Mutational analysis of a minibinder against a Paenibacillus KTSC domain-containing protein

The target was a KTSC domain-containing protein from Paenibacillus, with the sequence: MKPNMLFIGSKQIDYVQYDEASGQLYIHYATGRTDAYCSVSPHWYERLLHSENRYDDVVQLTVRSRSESSDQRAVSVDRGSRSN

The starting design was a minibinder of 84 residues: DNLVFNADSPEELVDQIAAVMRRANRMIGSPDFSARDRRRVRRWIRQLRRVIRREQRRTDSPEIRDKLRRYKYVLSLFEEEINQ

Here is the predicted structure of the unmutated complex.
């Protein structure tokens, strides 16, 4: 299943797109900027789909990821994400 | 079903458009998104495009015009998703 998009429509964020295969969440800001966040679990995205406060949950993700990112490097996990 | 917009200002109209877009997005994101749901969302996308074009021409606000342009792009993403 290829990634879904979720419309936010807030003052700061237009929509997000999630790519389950790569674990990347793309945040499309109202300014036209797009940021990519790696290592976003399918469980987190599923919770976001049902969240009453989608904007707040997305913002919380960005704050948490900035903390982790100050530790270091973006890591691409090169594992077989495909399983049969 | 036909969408009805009852707005006293361009800002209110944009909020009503966003509300319909959130409803459409919730239907698209449903695991049980049906053929009936797809037909309904396709109809809503057409109606939203008409309203957006009319307001883009009528509004004096560059900010509202730009937000409507961005929402029109998001509607193209909705359409792409429901056509697959």
């Amino acid at each position: 299943m290829k990634p879904n998009m979720l419309f936010i429509g807030s003052k700061q964020i237009d929509y997000v797109q999630y790519d389950e295969a790569s674990g990347q969440l793309y945040i499309h800001y109202a300014t036209g900027r797009t940021d990519a966040y790696c290592s976003v679990s399918p469980h987190w995205y599923e919770r976001l789909l049902h969240s009453e406060n989608r904007y707040d949950d997305v913002v919380q993700l960005t704050v948490r990821s900035r903390s982790e990112s100050s530790d270091q490097r973006a890591v691409s996990v090169d594992r077989g994400s495909r399983s049969n | 079903d036909n969408l009805v917009f009852n707005a006293d200002s361009p800002e209110e109209l944009v909020d009503q458009i966003a509300a319909v877009m959130r409803r459409a997005n919730r239907m698209i994101g449903s695991p049980d998104f049906s053929a009936r749901d797809r037909r309904r969302v396709r109809r809503w996308i057409r109606q939203l495009r008409r309203v957006i074009r009319r307001e883009q021409r009528r509004t004096d606000s560059p900010e509202i015009r730009d937000k409507l342009r961005r929402y029109k792009y998001v509607l193209s993403l909705f359409e792409e998703e429901i056509n697959q």

In the starting model, binder helices 1 and 3 lay against strands and loops near the target's N-terminus. The site included the nonpolar and aromatic side chains of target M5, F7 and Y15, accessible backbone between target M5 and G9, and the charged target residues D14 and R54. All structures and effects on binding described here came from a predictive model, not from experiments. In each round, mutations were made in the best design so far and the variant was compared with it. Residues belong to the binder unless marked as the target's.

1. The first round combined M21I/R22E/E81D. In helix 1, M21 and R22 rested on target F7, and R22 hydrogen-bonded to the backbone of target I8 and G9; E81, in helix 3, grazed target N4 and M5. Predicted affinity decreased sharply, and the binder could not be placed reliably. Glutamate cannot donate hydrogen bonds as arginine does, a plausible cause, although the mutations were not separated.

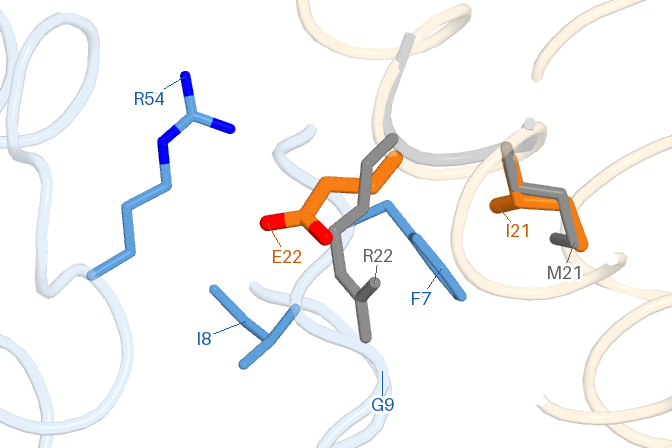
R22E and M21I near target F7, I8, G9 and R54, overlaid on the earlier design's pose, with old side chains gray, new ones orange and target residues blue. These views use one predicted model apiece and draw its polar contacts as dashes; the discussion ignores those that don't recur across predictions.

2. E81M changed only the glutamate that lay at the fringe of target N4 and M5. Predicted binding was improved, and the mutation was carried forward. M81 settled against target P3 and M5, suggesting that a flexible nonpolar side chain suited this hydrophobic edge better than a carboxylate.

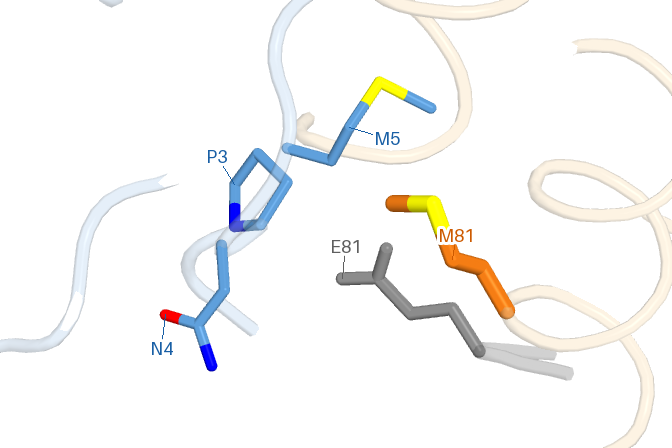
E81M beside target P3, N4 and M5.

3. R26Y/K67D replaced two basic residues. R26, in helix 1, hydrogen-bonded to the backbone of target S51 and lay against target R54 despite their like charges, while K67, in helix 3, brushed target S10 and K11. Predicted binding was essentially unchanged, and the pair was not kept. Y26 preserved the hydrogen bond and the packing, whereas D67 made no lasting contact. Either relieving the repulsion mattered little or the two changes offset each other.

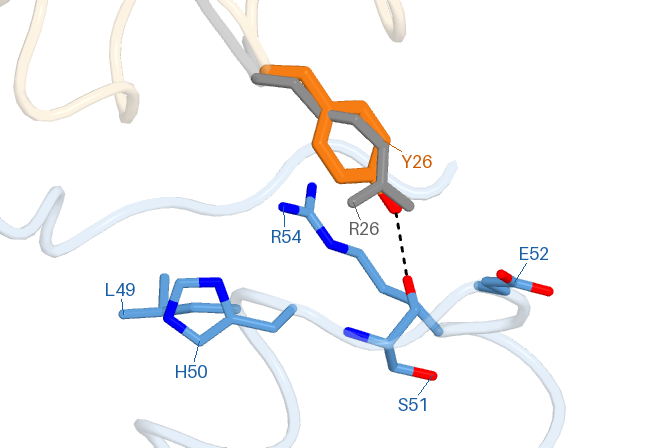
R26Y with target L49, H50, S51, E52 and R54.

4. Next came N25W/R26M/F78Y. N25, in helix 1, hydrogen-bonded to target R54 and the backbone of target M5 and F7, and lay against target L6 and F7. R26 met target S51 and R54, and F78, in helix 3, covered target M5 and F7. By the model, the variant was far less likely to bind, and no dependable complex emerged. Tryptophan may have been too bulky so near the target backbone, though the other mutations could have contributed.

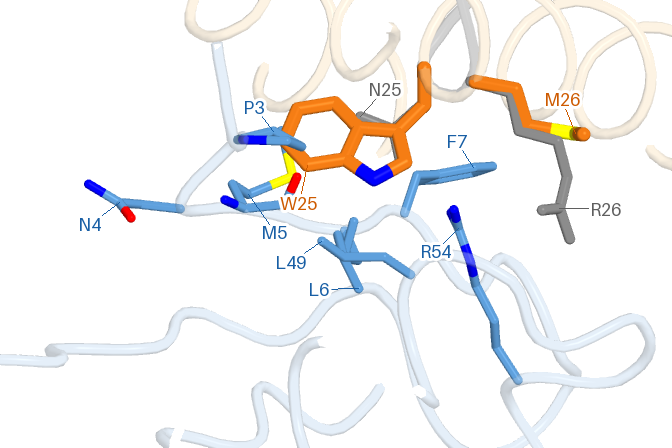
N25W and R26M on the earlier design's pose, near target M5, L6, F7 and R54.

5. D15E/K67R conserved both charges. D15, in helix 1, had no persistent partner, and K67 only skimmed target S10 and K11. Predicted affinity increased, and both mutations joined E81M in the best design so far. R67 hydrogen-bonded to the backbone of target G9 and lay along target K11, which E15 just reached. The longer reach of arginine's hydrogen-bond donors was the likelier explanation, but neither mutation was tested alone.

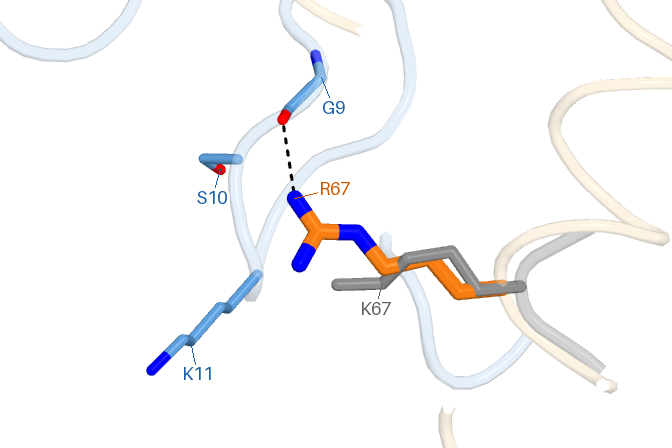
K67R next to target G9, S10 and K11.

6. R70F put an aromatic ring in place of a helix 3 arginine that lay against target D14 and A30, forming a salt bridge with the former and a hydrogen bond to the backbone of the latter. The mutation was predicted to be severely damaging, and the binder's position became uncertain. Phenylalanine can make neither polar interaction and probably left the target carboxylate without a partner.

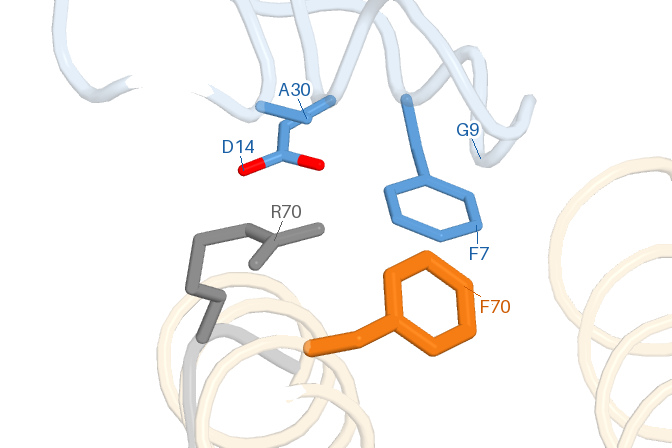
R70F superimposed on the earlier design's pose, with target F7, G9, D14 and A30.

7. M21F exchanged the methionine resting on target F7 for phenylalanine. Predicted binding was greatly reduced. F21 still touched that ring, and I28 gained contact with target M1, but R22 came away from target F7, N25 lost its bond to target R54, and R67 left target K11. The rigid, larger side chain apparently unsettled the surrounding fit.

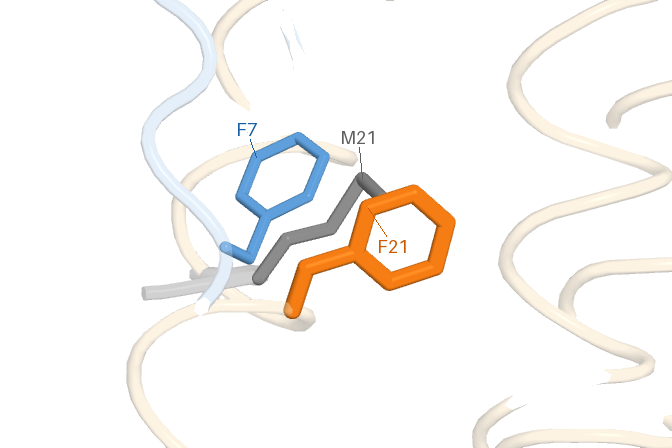
M21F and target F7.

8. N25K placed lysine where asparagine had bonded to target R54 and the backbone of target M5 and F7. Predicted affinity decreased steeply, with no trustworthy arrangement of the chains. Lysine was probably too long for this position, and its charge may have been repelled by target R54.

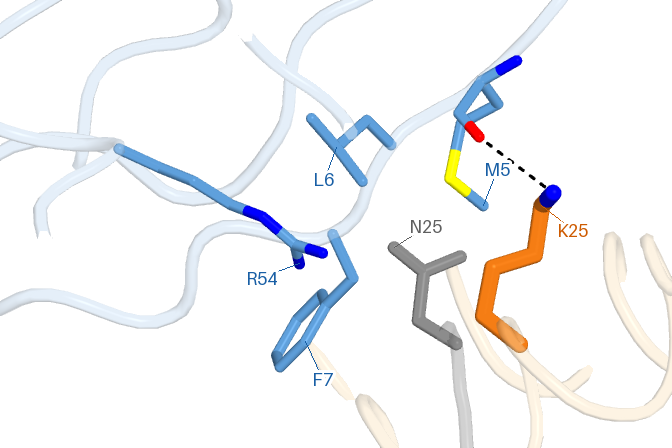
N25K among target M5, L6, F7 and R54.

9. R22W/Y73R/F78L involved both interface helices. R22 had engaged target F7, I8 and G9, Y73 had lightly touched target Y15, and F78 had spanned target M5 and F7. The model made this variant much less likely to bind. W22 lay against target R54 instead, L78 reached only target M5, and R73 remained peripheral; R67 and R70 also lost their bonds to the target backbone. Uncovering target F7 and losing hydrogen bonds may both have mattered.

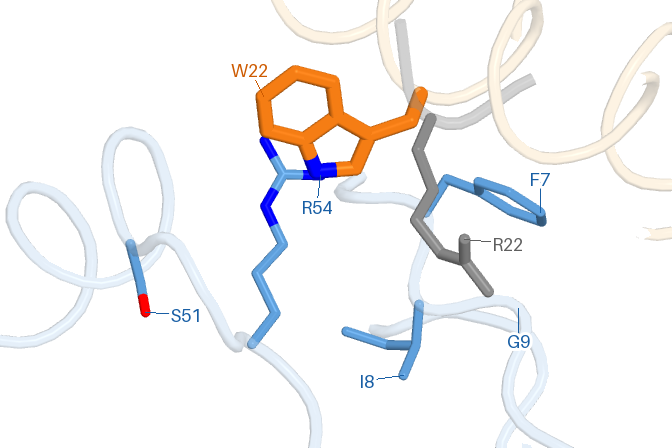
R22W with target F7, I8, G9, S51 and R54.

10. A18L/L77F/F78L redistributed hydrophobic bulk. A18, in helix 1, contacted target F7, while in helix 3 L77 contacted target M5 and Y15, and F78 target M5 and F7. Predicted binding was strongly reduced, and the model found no convincing complex. All the replacements were nonpolar, so shape probably mattered here, although no single mutation could be blamed.

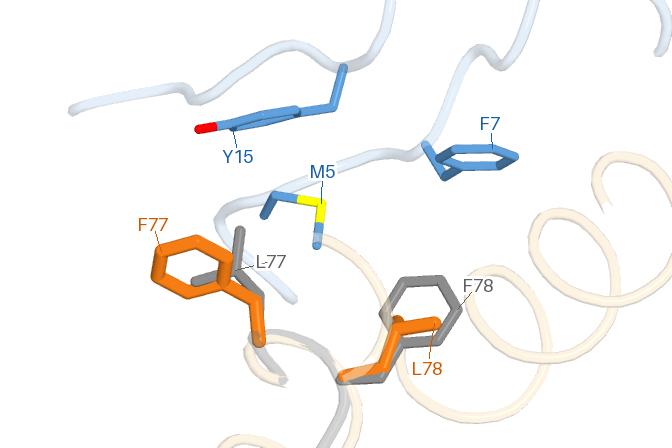
L77F and F78L laid over the earlier design's pose, beside target M5, F7 and Y15.

11. R22L/R70K altered the arginine bonded to target I8 and G9 and the one paired with target D14 and A30. A large decrease in predicted affinity followed. L22 touched target F7 and R54 but made no backbone bonds, and K70 kept the bond to target A30 without the salt bridge. R67 also lost its bond to target G9. Positive charge alone thus seemed insufficient to reproduce the contacts of R70, though R22L may have shared the cost.

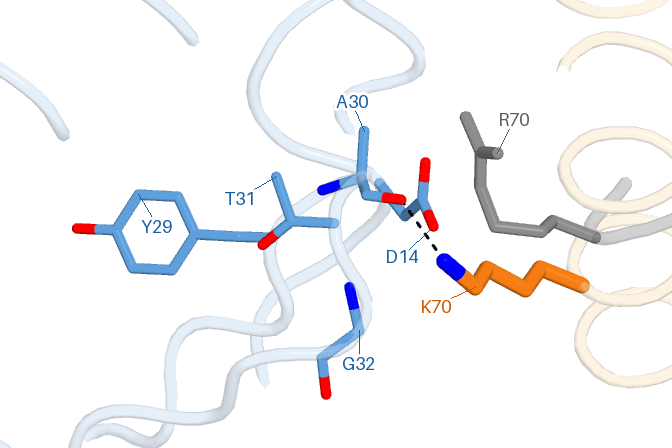
R70K near target D14, Y29, A30, T31 and G32.

12. R26E/R67M reversed the charge beside target S51 and R54 and replaced the arginine contacting target G9 and K11. The pair was predicted to be highly damaging. E26 did form a salt bridge with target R54, and M67 stayed against target K11, but the backbone bonds from these positions disappeared, as did that between R70 and target A30. The new charge pair apparently could not make up for them.

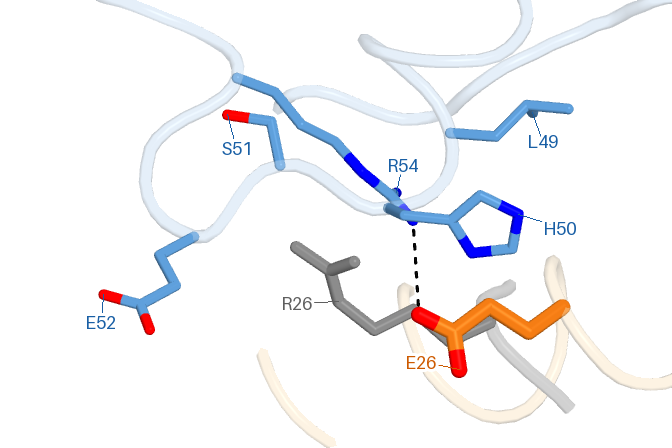
R26E alongside target L49, H50, S51, E52 and R54.

13. R67P substituted proline for the arginine that bonded to target G9 and leaned on target K11. Predicted binding was reduced. P67 had no stable contact with the target, so the lost interactions were a likely cause, perhaps together with proline's tendency to disturb a helix.

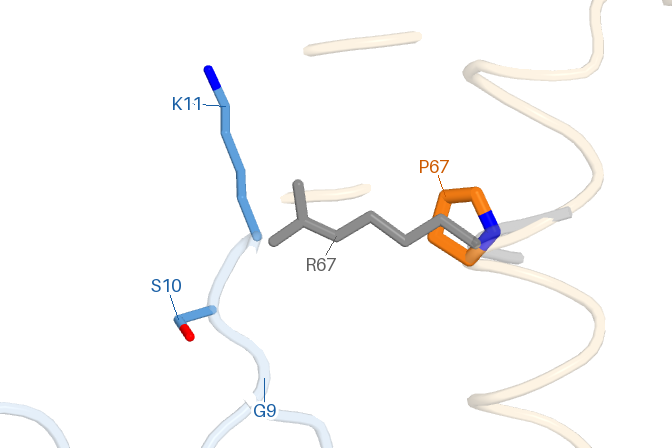
R67P with target G9, S10 and K11.

14. Y71D replaced a helix 3 tyrosine that sat against target F7 and G9 and hydrogen-bonded to the latter's backbone. By the model, binding became far less likely, and the binder had no well-defined placement. Aspartate presumably could not span the same distance, and it would put a charge beside a hydrophobic ring.

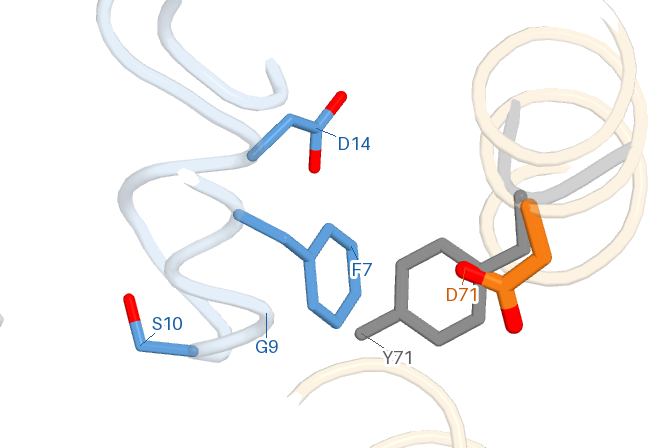
Y71D overlaid on the earlier design's pose, with target F7, G9, S10 and D14.

15. M21W/R67H changed the methionine on target F7 and the arginine at target G9 and K11. Predicted affinity decreased greatly, and the complex was too uncertain for contacts to be assigned. Crowding by tryptophan would be consistent with M21F, although the shorter histidine may have added to the loss.

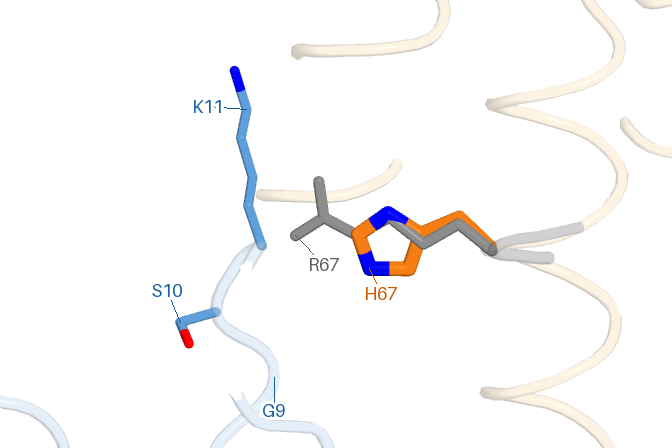
R67H beside target G9, S10 and K11.

16. V4N/D8T/V74I combined two loop positions lacking regular target contact with a helix 3 valine seated on target F7 and Y15. The set was predicted to be tolerated, with no clear gain, and was not retained. I74 kept the valine's contacts and also reached target D14, while R67 slipped off target K11. There seemed to be room for a slightly larger aliphatic side chain.

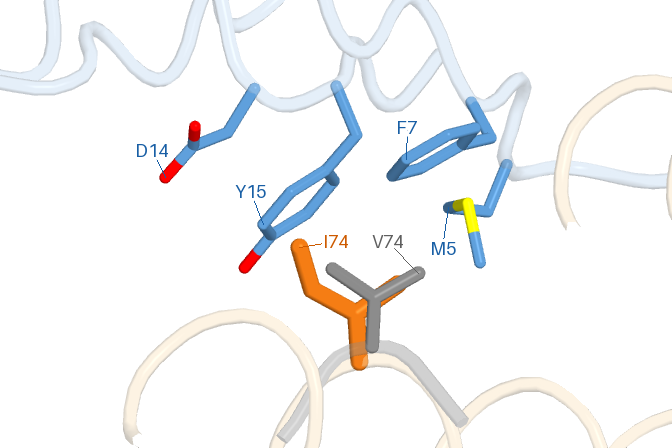
V74I among target M5, F7, D14 and Y15.

17. In R26M/R70Q/F78Y, the original residues contacted target S51 and R54, target D14 and A30, and target M5 and F7, respectively. Predicted binding was heavily reduced. M26 scarcely reached the target, Q70 held target A30 without the salt bridge, and Y78 touched only target M5, from which N25 and L77 disengaged. These losses probably outweighed new contacts from A18 to target G9 and from R67 to target S10, but could not be apportioned among the mutations.

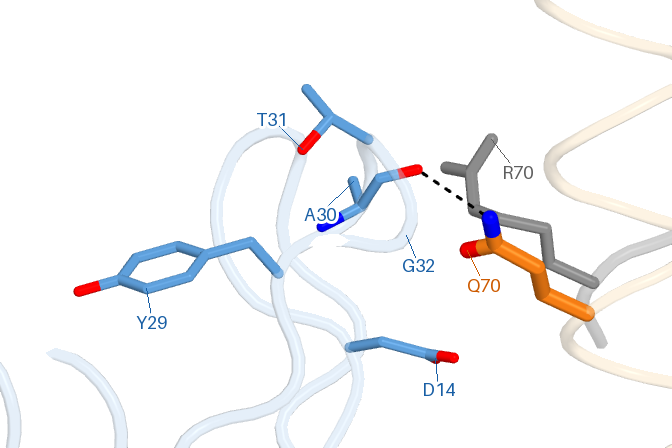
R70Q with target D14, Y29, A30, T31 and G32.

18. V74W introduced tryptophan at the valine facing target F7 and Y15. The change was predicted to be very damaging. W74 kept those contacts and added target M5, and R26 reached target H50. However, N25 lost its bond to target M5 and its packing against target F7, and R70 its bond to target A30. The large ring may have wedged the neighbouring surfaces apart.

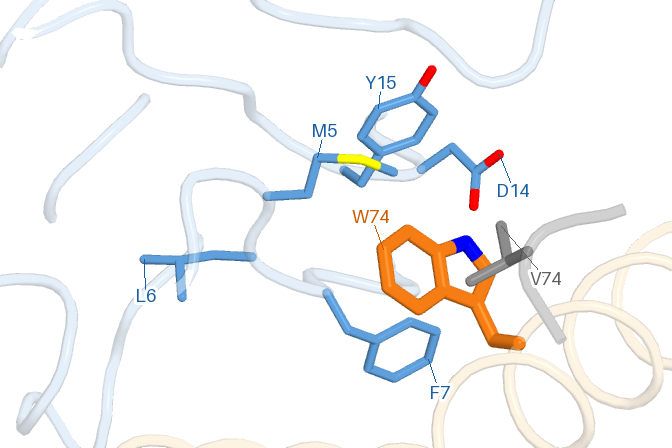
V74W near target M5, L6, F7, D14 and Y15.

19. D8E/N25S/E79Q altered a loop aspartate and a helix 3 glutamate, neither in sustained contact with the target, along with the asparagine bonded to target M5, F7 and R54. The combination was predicted to be advantageous and was kept. S25 retained bonds to target R54 and the target F7 backbone, though not to target M5, while E8 and Q79 stayed out of contact. R22 gained packing against target I8, and R67 lost it against target K11. The smaller serine may have allowed a closer fit, but it was not tested alone and the contacts did not clearly explain the gain.

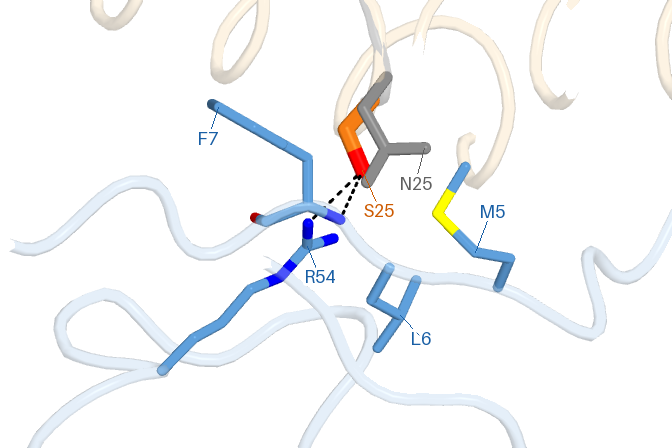
N25S beside target M5, L6, F7 and R54.

The best design overall came from round 19, carried D8E/D15E/N25S/K67R/E79Q/E81M, and had the sequence: DNLVFNAESPEELVEQIAAVMRRASRMIGSPDFSARDRRRVRRWIRQLRRVIRREQRRTDSPEIRDRLRRYKYVLSLFQEMINQ

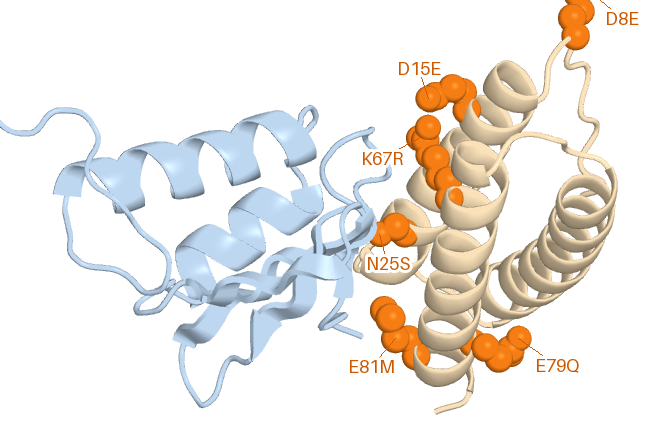
The whole final complex, with the target pale blue, the binder pale orange and side chains that differ from the start shown as orange spheres.

Predicted binding was greatly improved over the start, and the interface was modelled with confidence. The predictions favored a closely fitted nonpolar surface around target F7, supplied by A18, M21, Y71, V74 and F78, and continued over target Y15, M5 and P3 by L77 and M81. Methionine at binder position 81, on the edge of this patch, was the only gain traced to a single mutation. Near the centre, moderate size was preferred at binder positions 21 and 74: methionine at the former, and valine or isoleucine at the latter.

Around this patch, the predictions favored side chains able to hydrogen-bond to the target backbone. These were arginine at binder positions 22 and 67 and tyrosine at 71 for the loop containing target I8 and G9, a small neutral polar residue at binder position 25, and arginine at binder position 70 to engage both target D14 and A30. Binder position 26 accepted arginine or, alongside K67D, tyrosine, each bonding to target S51. By the model, the changes to avoid were large rings at binder positions 21 and 74, long or bulky residues at 25, proline at 67, aspartate at 71, and giving up backbone hydrogen bonds for extra packing or a new charge pair. Every variant that replaced R22, R70 or F78 also had much lower predicted affinity, although of these only R70 was mutated on its own.